# Substitutions in a minibinder against ribosomal protein bL21

The target was large ribosomal subunit protein bL21.

Target sequence: MATYAIVKTGGKQYKVAAGDVVKVEKLDSEPGASVSLPVALVVDGANVTSKADDLAKVAVTAEVLEHTKGPKIRIHKFKNKTGYHKRQGHRQQLTVLKVTGIK

Starting binder sequence: DEEEYYEEYDDDEEIEAIFYQMMEEAMEQFSRNFEAGINKMGEQIQAALASGEISAEEKNEMFDRMWEMYQQQMEQMYEQILEEAMDYFEED

Modelled complex:
């Protein structure tokens, strides 16, 4: 069974394994930088590490590959009182990480 | 990169600022609650696995369902926060 971890970043959580490329909420680190991600859970075959004291000993490392934007999110909002036409041009700001290891 | 067309850029920037502020506040609370739940569920599942009440395959299925539910809740909350940020921008 493959080892995976749940990491916390940008107010979201992601399921990752070593070698994975994941898109997370934008980080300040530059491409090429190595980052460590806080861990909420590790599953390693039949073993589950979920206690905070045990998780503090686990490190998930990743390399920043690039910064990018997600798909455009469309939300329709119409207000009759003002003749208002709301445009939903929101795109999530993301950082692409390559998970380099789960210790 | 610039896949998006810019004619409404000022409104989008203001909504984005409000959205990210609301997102950070809501997601921190949601993440803490989810983390506490996942830690407790992980302990219960590990105990049930050790006692033979569930198989390793059943353990994996329970975690997979948990992550599916989490992803669905995150998507719903993301959309709700964006809609709320747009309402906040329009409130006057």
């Amino acid at each position: 069974m493959a080892t995976y971890a749940i990491v916390k970043t940008g107010g979201k959580q992601y399921k990752v394994a070593a070698g994975d490329v994941v898109k997370v909420e934008k980080l300040d680190s530059e491409p090429g930088a190595s980052v460590s991600l806080p861990v909420a859970l590790v599953v390693d075959g039949a073993n589950v590490t979920s206690k905070a004291d045990d998780l503090a000993k686990v490190a998930v490392t990743a390399e920043v590959l690039e910064h990018t934007k997600g798909p455009k999110i469309r939300i329709h909002k119409f207000k009759n009182k003002t003749g208002y036409h709301k445009r939903q041009g929101h795109r999530q700001q993301l950082t692409v990480l390559k998970v380099t290891g789960i210790k | 990169d610039e896949e998006e067309y810019y004619e409404e850029y000022d409104d989008d920037e203001e909504i984005e600022a409000i959205f990210y502020q609301m997102m950070e506040e809501a997601m921190e609370q949601f993440s803490r609650n989810f983390e506490a739940g996942i830690n407790k569920m992980g302990e219960q599942i590990q105990a049930a696995l050790a006692s033979g009440e569930i198989s390793a395959e059943e353990k994996n299925e329970m975690f997979d369902r948990m992550w599916e539910m989490y992803q669905q809740q995150m998507e719903q909350m993301y959309e709700q926060i964006l809609e709320e940020a747009m309402d906040y921008f329009e409130e006057d």

Nothing was measured in a lab: every structure and every outcome here is a computed prediction.

## The binder's helices and tail

The first variant combined F63D and E90K, and the predicted call was reduced binding. It put a charge in place of an aromatic ring in the binder's second helix and reversed a charge in the tail. Neither design could be placed reliably on the target, so contacts could not explain the drop. The starting design remained the reference.

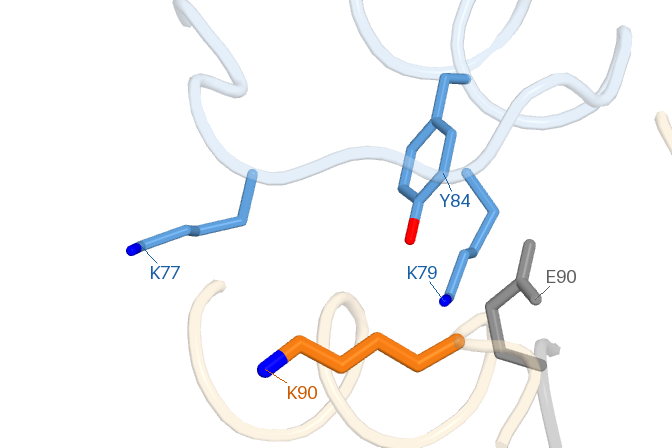
E90K near target Lys77, Lys79 and Tyr84, with the old binder laid onto the new pose, the old side chain gray, the new one orange and target residues blue. Throughout, dashed lines are the polar contacts of just the one model drawn; the text follows the consensus of the predictions, so the two can differ.

Once N39Q was made, the predicted interaction was strengthened. The binder now settled into a defined position, with Gln39 in its first helix hydrogen bonding to the backbone of target Ala40 and resting against target Ser50. Glutamine carries the same amide as asparagine on a side chain one carbon longer, and that reach probably made the bond possible. This variant became the reference.

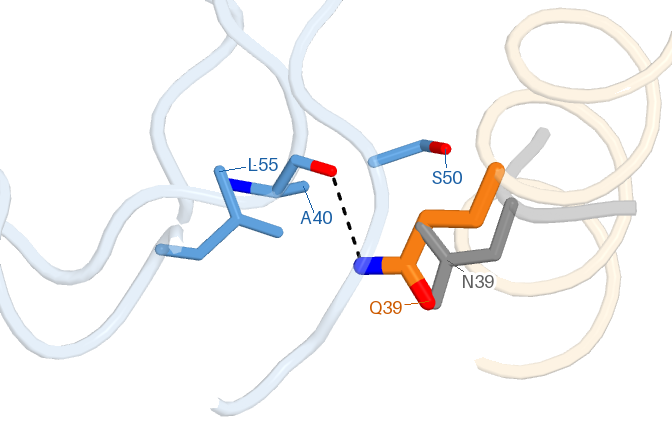
N39Q with target Ala40, Ser50 and Leu55.

The binder with F34E, E43V and F63Y was a far weaker predicted hit than the reference, and it no longer docked reliably. Binder Phe34 had lain against target Gln13, while binder Glu43 only grazed target Ser50. Binder Phe63 had covered a hydrophobic patch formed by target Leu41, Val43 and Val48. Burying a tyrosine hydroxyl there could be costly, as could trading the ring at 34 for a charge, but the effects could not be separated.

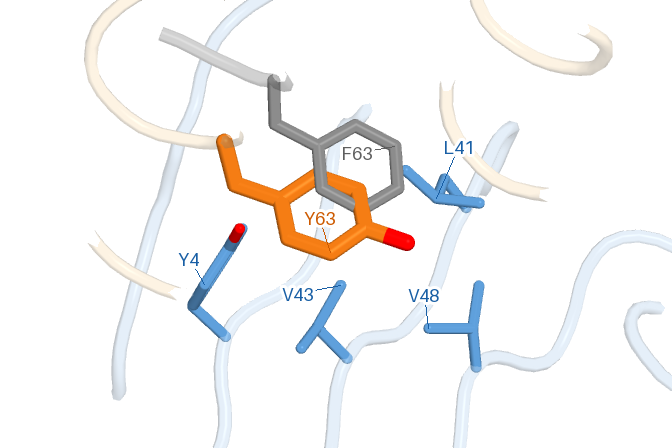
F63Y with target Tyr4, Leu41, Val43 and Val48.

Put simply, L49R was predicted to make the binder stick less tightly. Leu49, late in the binder's first helix, had touched target Ala46 in a loop, and with arginine no dependable arrangement emerged. An alanine methyl group offers nothing to a positive charge, so the smaller, nonpolar leucine was probably the better neighbor.

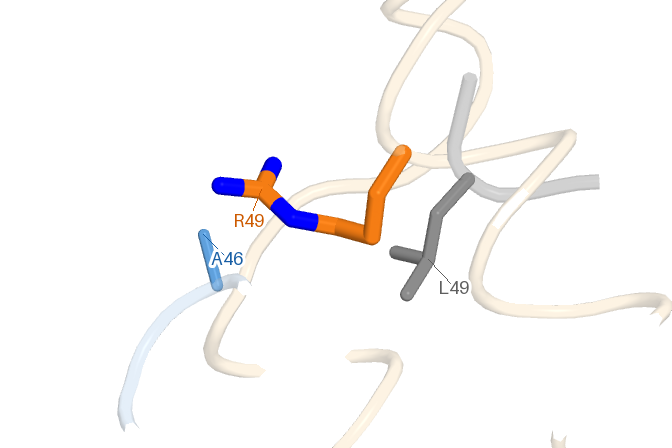
L49R beside target Ala46.

## Around target Gln13, His90 and Lys8

With the reference as the baseline, F34L, Y78Q and E90P lowered predicted affinity. Besides the binder ring against target Gln13, this variant gave up binder Tyr78, which had nestled among target Ile73, His90 and Gln92 and hydrogen bonded to the histidine. Binder Glu90 had touched target Lys77. Leucine and glutamine may have been poor replacements for two broad aromatic faces, although the new placement was too uncertain to show it.

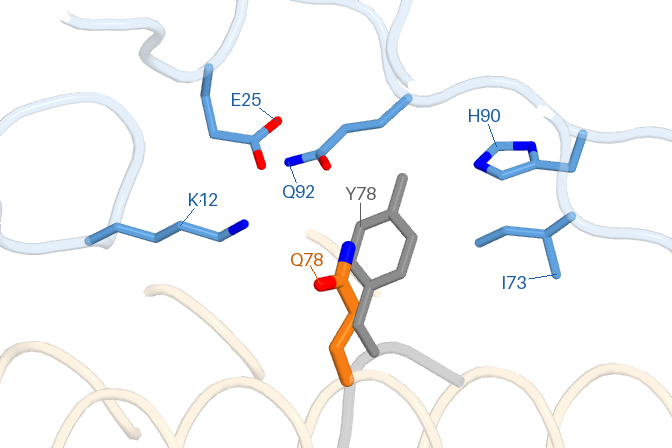
Y78Q, with the variant laid onto the earlier design's pose, near target Ile73, His90 and Gln92.

The predicted annotation for F34Q, D64W and Y78L was strongly affinity-reducing. The same two rings were removed, and Asp64 in the binder's second helix lost the charge that had formed a salt bridge with target Lys15. Leucine at 78 also lacked a hydroxyl to offer target His90. No trustworthy complex remained, and any of these losses could have contributed.

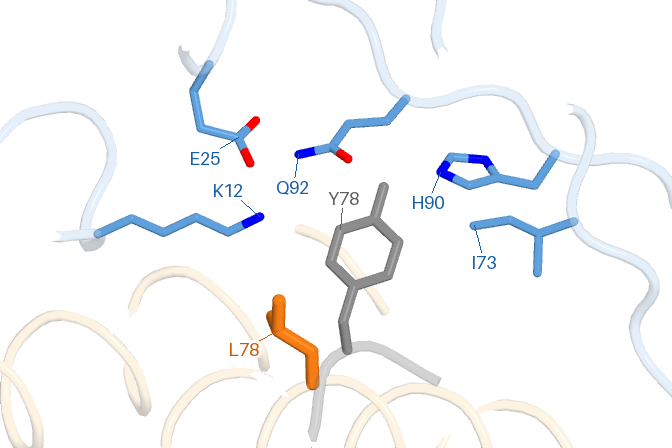
Y78L with target Lys12, Glu25, Ile73, His90 and Gln92.

Next came I38M, L82G and E90P, and the predicted call was essentially no change in binding. Binder Met38 kept the contact with target Ile6 and also reached target Leu41. Binder Leu82 had leaned on target Ile73, Ile75 and His90, whereas glycine only brushed Ile75, and binder Pro90 let go of target Lys77.

The binder shifted, bringing its Phe19 onto target Ile75, its Tyr20 onto target His90 and its Lys59 into a hydrogen bond with the backbone of target Asp44. Binder Glu16 and Tyr78 lost their hydrogen bonds to target His90, and binder Leu49 left target Ala46. Gains and losses apparently balanced, and the substitutions were not kept.

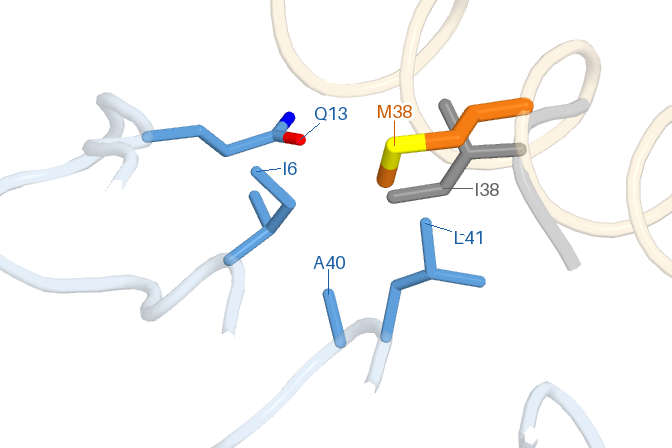
I38M with target Ile6, Gln13, Ala40 and Leu41.

Once D10T and E35K were made, the modelled interaction was undermined. Both removed salt bridges from the first helix: binder Asp10 had paired with target Lys72, and binder Glu35 with target Lys8 while also touching target Ala40. A lysine at 35 would face a like charge, which may help explain why this variant found no convincing position.

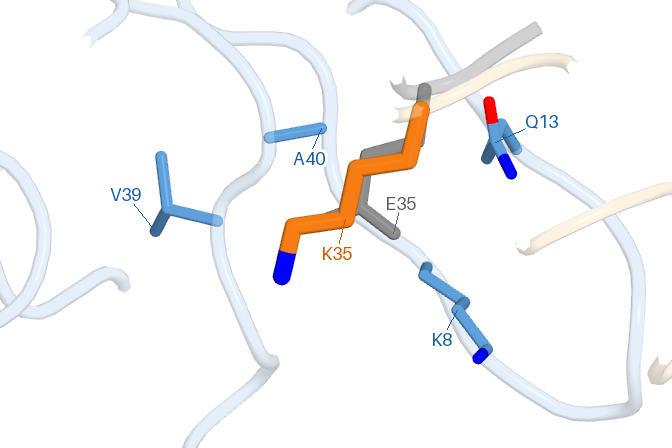
E35K with target Lys8, Gln13, Val39 and Ala40.

## Target Ser50 and the strand from Lys12 to Lys15

The binder with E7Y, I15H and E43N was a predicted hit comparable to the reference. Binder Glu7 had skimmed target Tyr84, Lys86, Arg87 and Gln88, and binder Ile15 had skimmed that same glutamine; neither replacement held a contact. Binder Asn43 hydrogen bonded to target Ser50 through both backbone and side chain, and binder Gln39 reached target Leu55. Surface hydrogen bonds compete with water, which may be why no net gain appeared. The reference stayed.

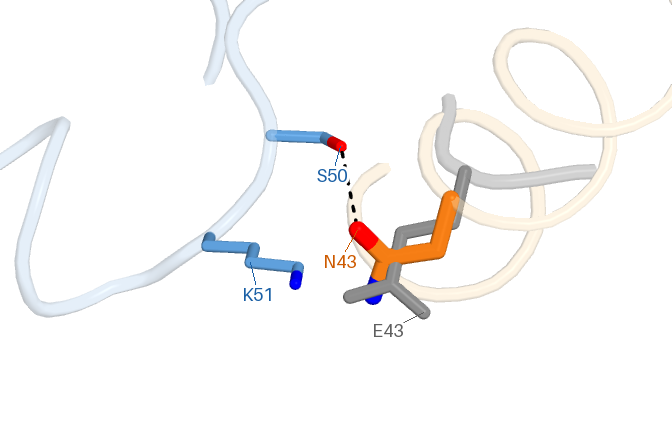
E43N with target Ser50 and Lys51.

In short, D10N, F34I and M74L were expected to loosen the binder's hold. Neutral asparagine could not keep the salt bridge to target Lys72, and isoleucine replaced the flat ring on target Gln13 with a branched side chain. Binder Met74 had lain along target Lys12, where leucine might adapt less easily. The docking became uncertain, and no single cause stood out.

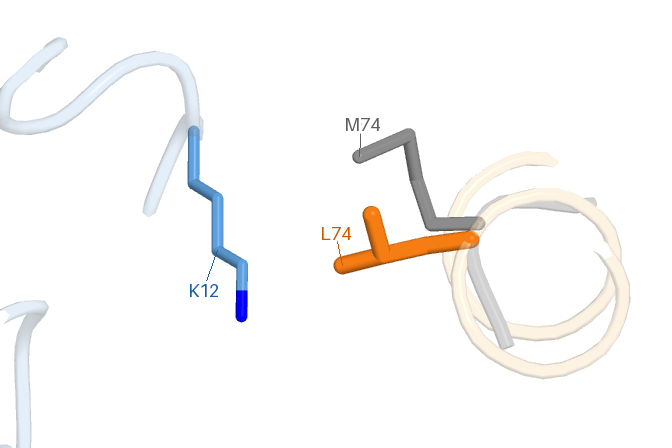
M74L beside target Lys12.

Relative to the reference, F34Q, E35L and W67Q lowered computed affinity. Trp67 in the binder's second helix had spread across target Ile6, Gln13, Tyr14 and Lys15, a surface that glutamine is probably too small to cover. The ring on target Gln13 and the acid facing target Lys8 went too, leaving no reliable placement. Every variant lacking binder Phe34 had fared worse, though none changed it alone.

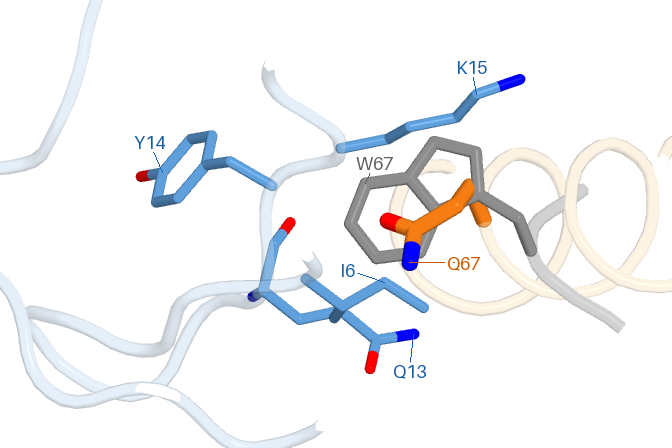
W67Q with target Ile6, Gln13, Tyr14 and Lys15.

## The surfaces around target Val43 and Ile75

Y20F, Q46N and F63L were annotated as affinity-enhancing in the prediction. Binder Tyr20 had only grazed target Glu25 and Gln93, but as the binder shifted, Phe20 settled against target Ile75 and His90. Without its hydroxyl, the ring may have suited that less polar spot. Binder Asn46 preserved the glutamine's packing and hydrogen bond to the backbone of target Val48, while binder Leu63 kept only Val43 of the target's hydrophobic patch.

Elsewhere, binder Gln39 gained packing on target Ala40 and Leu55, and binder Lys59 on target Val48. Target His90 lost its hydrogen bond with binder Glu16 and its contact with binder Phe19, and binder Ile38 left target Ile6. The credit belonged to the set, and all three substitutions entered the reference.

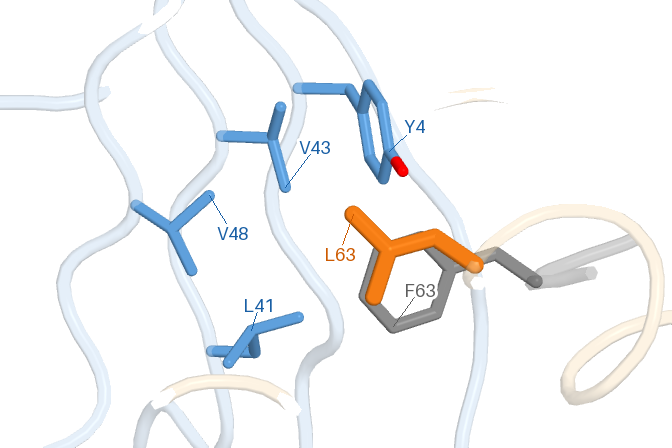
F63L with target Tyr4, Leu41, Val43 and Val48.

For E16I with Q76R, the predicted call was enhanced binding. Binder Ile16 touched target Ile75 and Gln88, as glutamate had, but plausibly offered a better partner for the nonpolar isoleucine. Binder position 76 had no lasting contact before or after. Binder Asp12 gained a salt bridge to target Lys77, while binder Gln39 and Asn46 lost packing on target Ala40 and Val48, respectively. Neither substitution was tested alone, and both were carried forward.

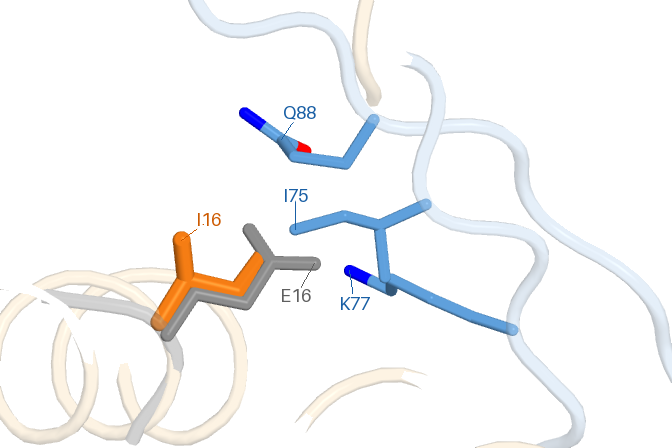
E16I with target Ile75, Lys77 and Gln88.

With I45L made, the predicted interaction was preserved much as in the reference. Binder Ile45 had only brushed target Val48, and leucine made no consistent contact. The hydrogen bond to the backbone of target Gly45 passed from binder Lys59 to binder Asn60, and the lysine bonded to the backbone of target Ala46 instead. Binder Ala56 also met that alanine, while binder Leu63 left target Val43. This looked like an even exchange, and it was not kept.

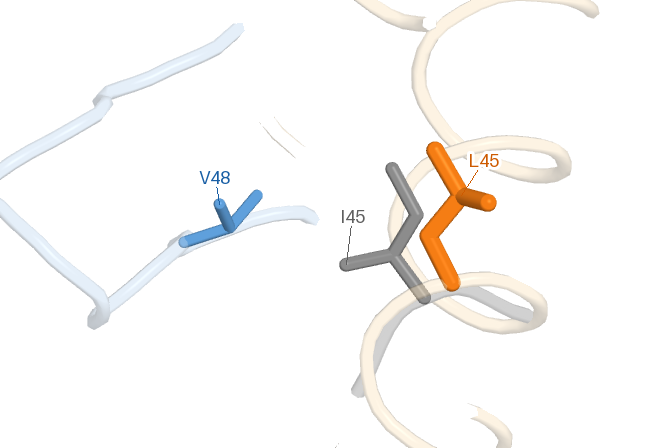
I45L beside target Val48.

## The target's Gly45 loop and surface lysines

The binder with K59A, N60H and M86R was a stronger predicted hit than the reference. Binder Ala59 gave up the lysine's hydrogen bond to the backbone of target Gly45 and its contact with target Val48. Binder His60 took over that bond and lay against target Met1, Val43 and Gly45, where asparagine had made no stable contact. Its ring seemed able to supply both packing and a polar partner.

Farther along the second helix, binder Arg86 hydrogen bonded to the backbone of target Arg74, a residue that methionine had scarcely reached. The binder shifted, adding contacts from its Ala56 to target Ala46 and its Leu63 to target Leu41. All three substitutions were kept, their separate shares unknown.

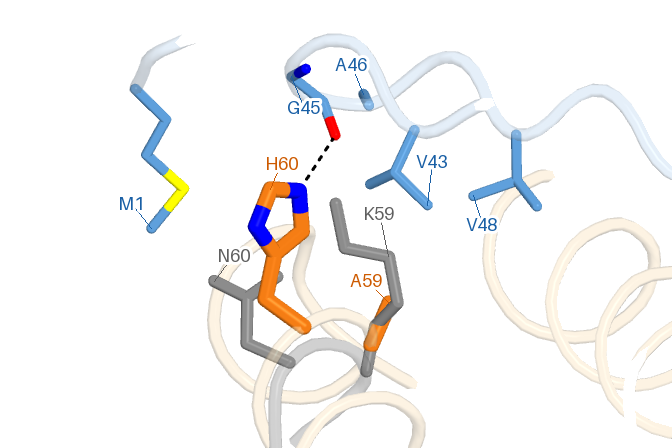
N60H and K59A with target Met1, Val43, Gly45, Ala46 and Val48.

Put simply, D12E, E28R and E43D were predicted to leave the binder sticking about as before. Binder Asp12 had by now lost steady contact, and the longer glutamate hydrogen bonded to target Gln88. Binder Arg28 touched target Gly11, as glutamate had. Binder Asp43 kept a hydrogen bond to target Ser50, lost the one from its own backbone and added a salt bridge to target Lys51. Binder Glu24 also paired with target Lys12. These polar gains may have only repaid the cost of shedding water, and the reference was unchanged.

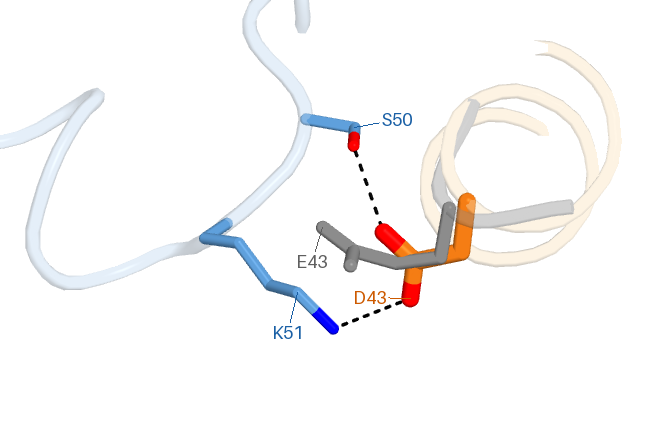
E43D with target Ser50 and Lys51.

Against the reference, H60A and D64W lowered predicted affinity. Alanine lost all of the histidine's contacts with target Met1, Val43 and Gly45. Tryptophan only grazed target Lys15, where aspartate had formed a salt bridge, and binder Leu63 slipped off target Leu41. Added bulk apparently did not make up for the lost pairing and packing, and neither substitution was kept.

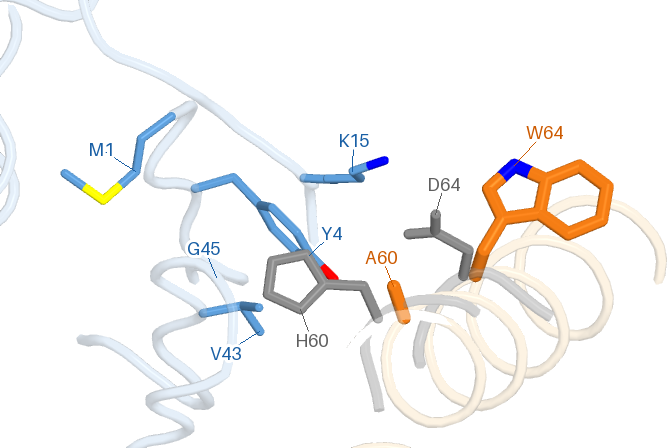
H60A and D64W with target Met1, Tyr4, Lys15, Val43 and Gly45.

## The whole interface

The best design carried E16I, Y20F, N39Q, Q46N, K59A, N60H, F63L, Q76R and M86R. It was predicted to bind far better than the start, with a confidently modelled interface.

Final binder sequence: DEEEYYEEYDDDEEIIAIFFQMMEEAMEQFSRNFEAGIQKMGEQINAALASGEISAEEAHEMLDRMWEMYQQQMERMYEQILEEARDYFEED

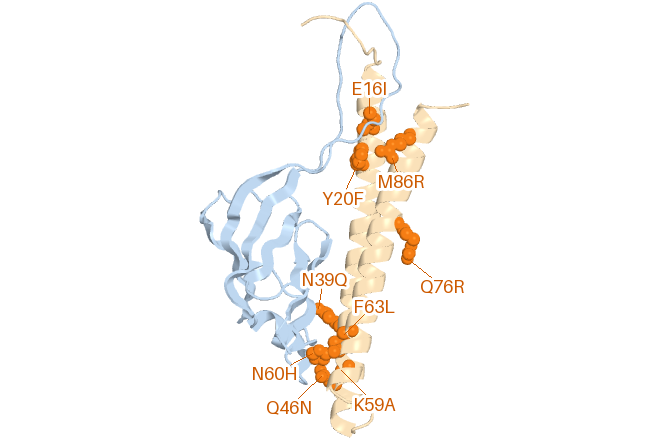
The whole final complex, with the target pale blue, the binder pale orange and side chains that differ from the start as orange spheres.

The predictions favored polar side chains that reached the target's backbone. The clearest was binder Gln39 on target Ala40, the only gain traced to a single substitution. Binder Ser31, Asn46, His60 and Arg86 did likewise at target Gly11, Val48, Gly45 and Arg74, respectively.

They also favored aromatic binder residues at 34, 67 and 70 over the target's Gln13 strand, leucine at 63 against target Leu41 and Val43, and nonpolar residues at 16, 20 and 89 around target Ile75. Acids at binder positions 13, 35 and 64 paired with target Lys86, Lys8 and Lys15, while binder position 43 accepted glutamate, aspartate or asparagine beside target Ser50.

The predictions argued directly against arginine at binder position 49. On evidence from combined substitutions only, they also disfavored removing the binder's rings at 34, 60, 67 or 78, losing its acids at 10, 35 or 64, and placing aspartate or tyrosine at 63. Extra surface hydrogen bonds and salt bridges did not reliably improve predicted binding.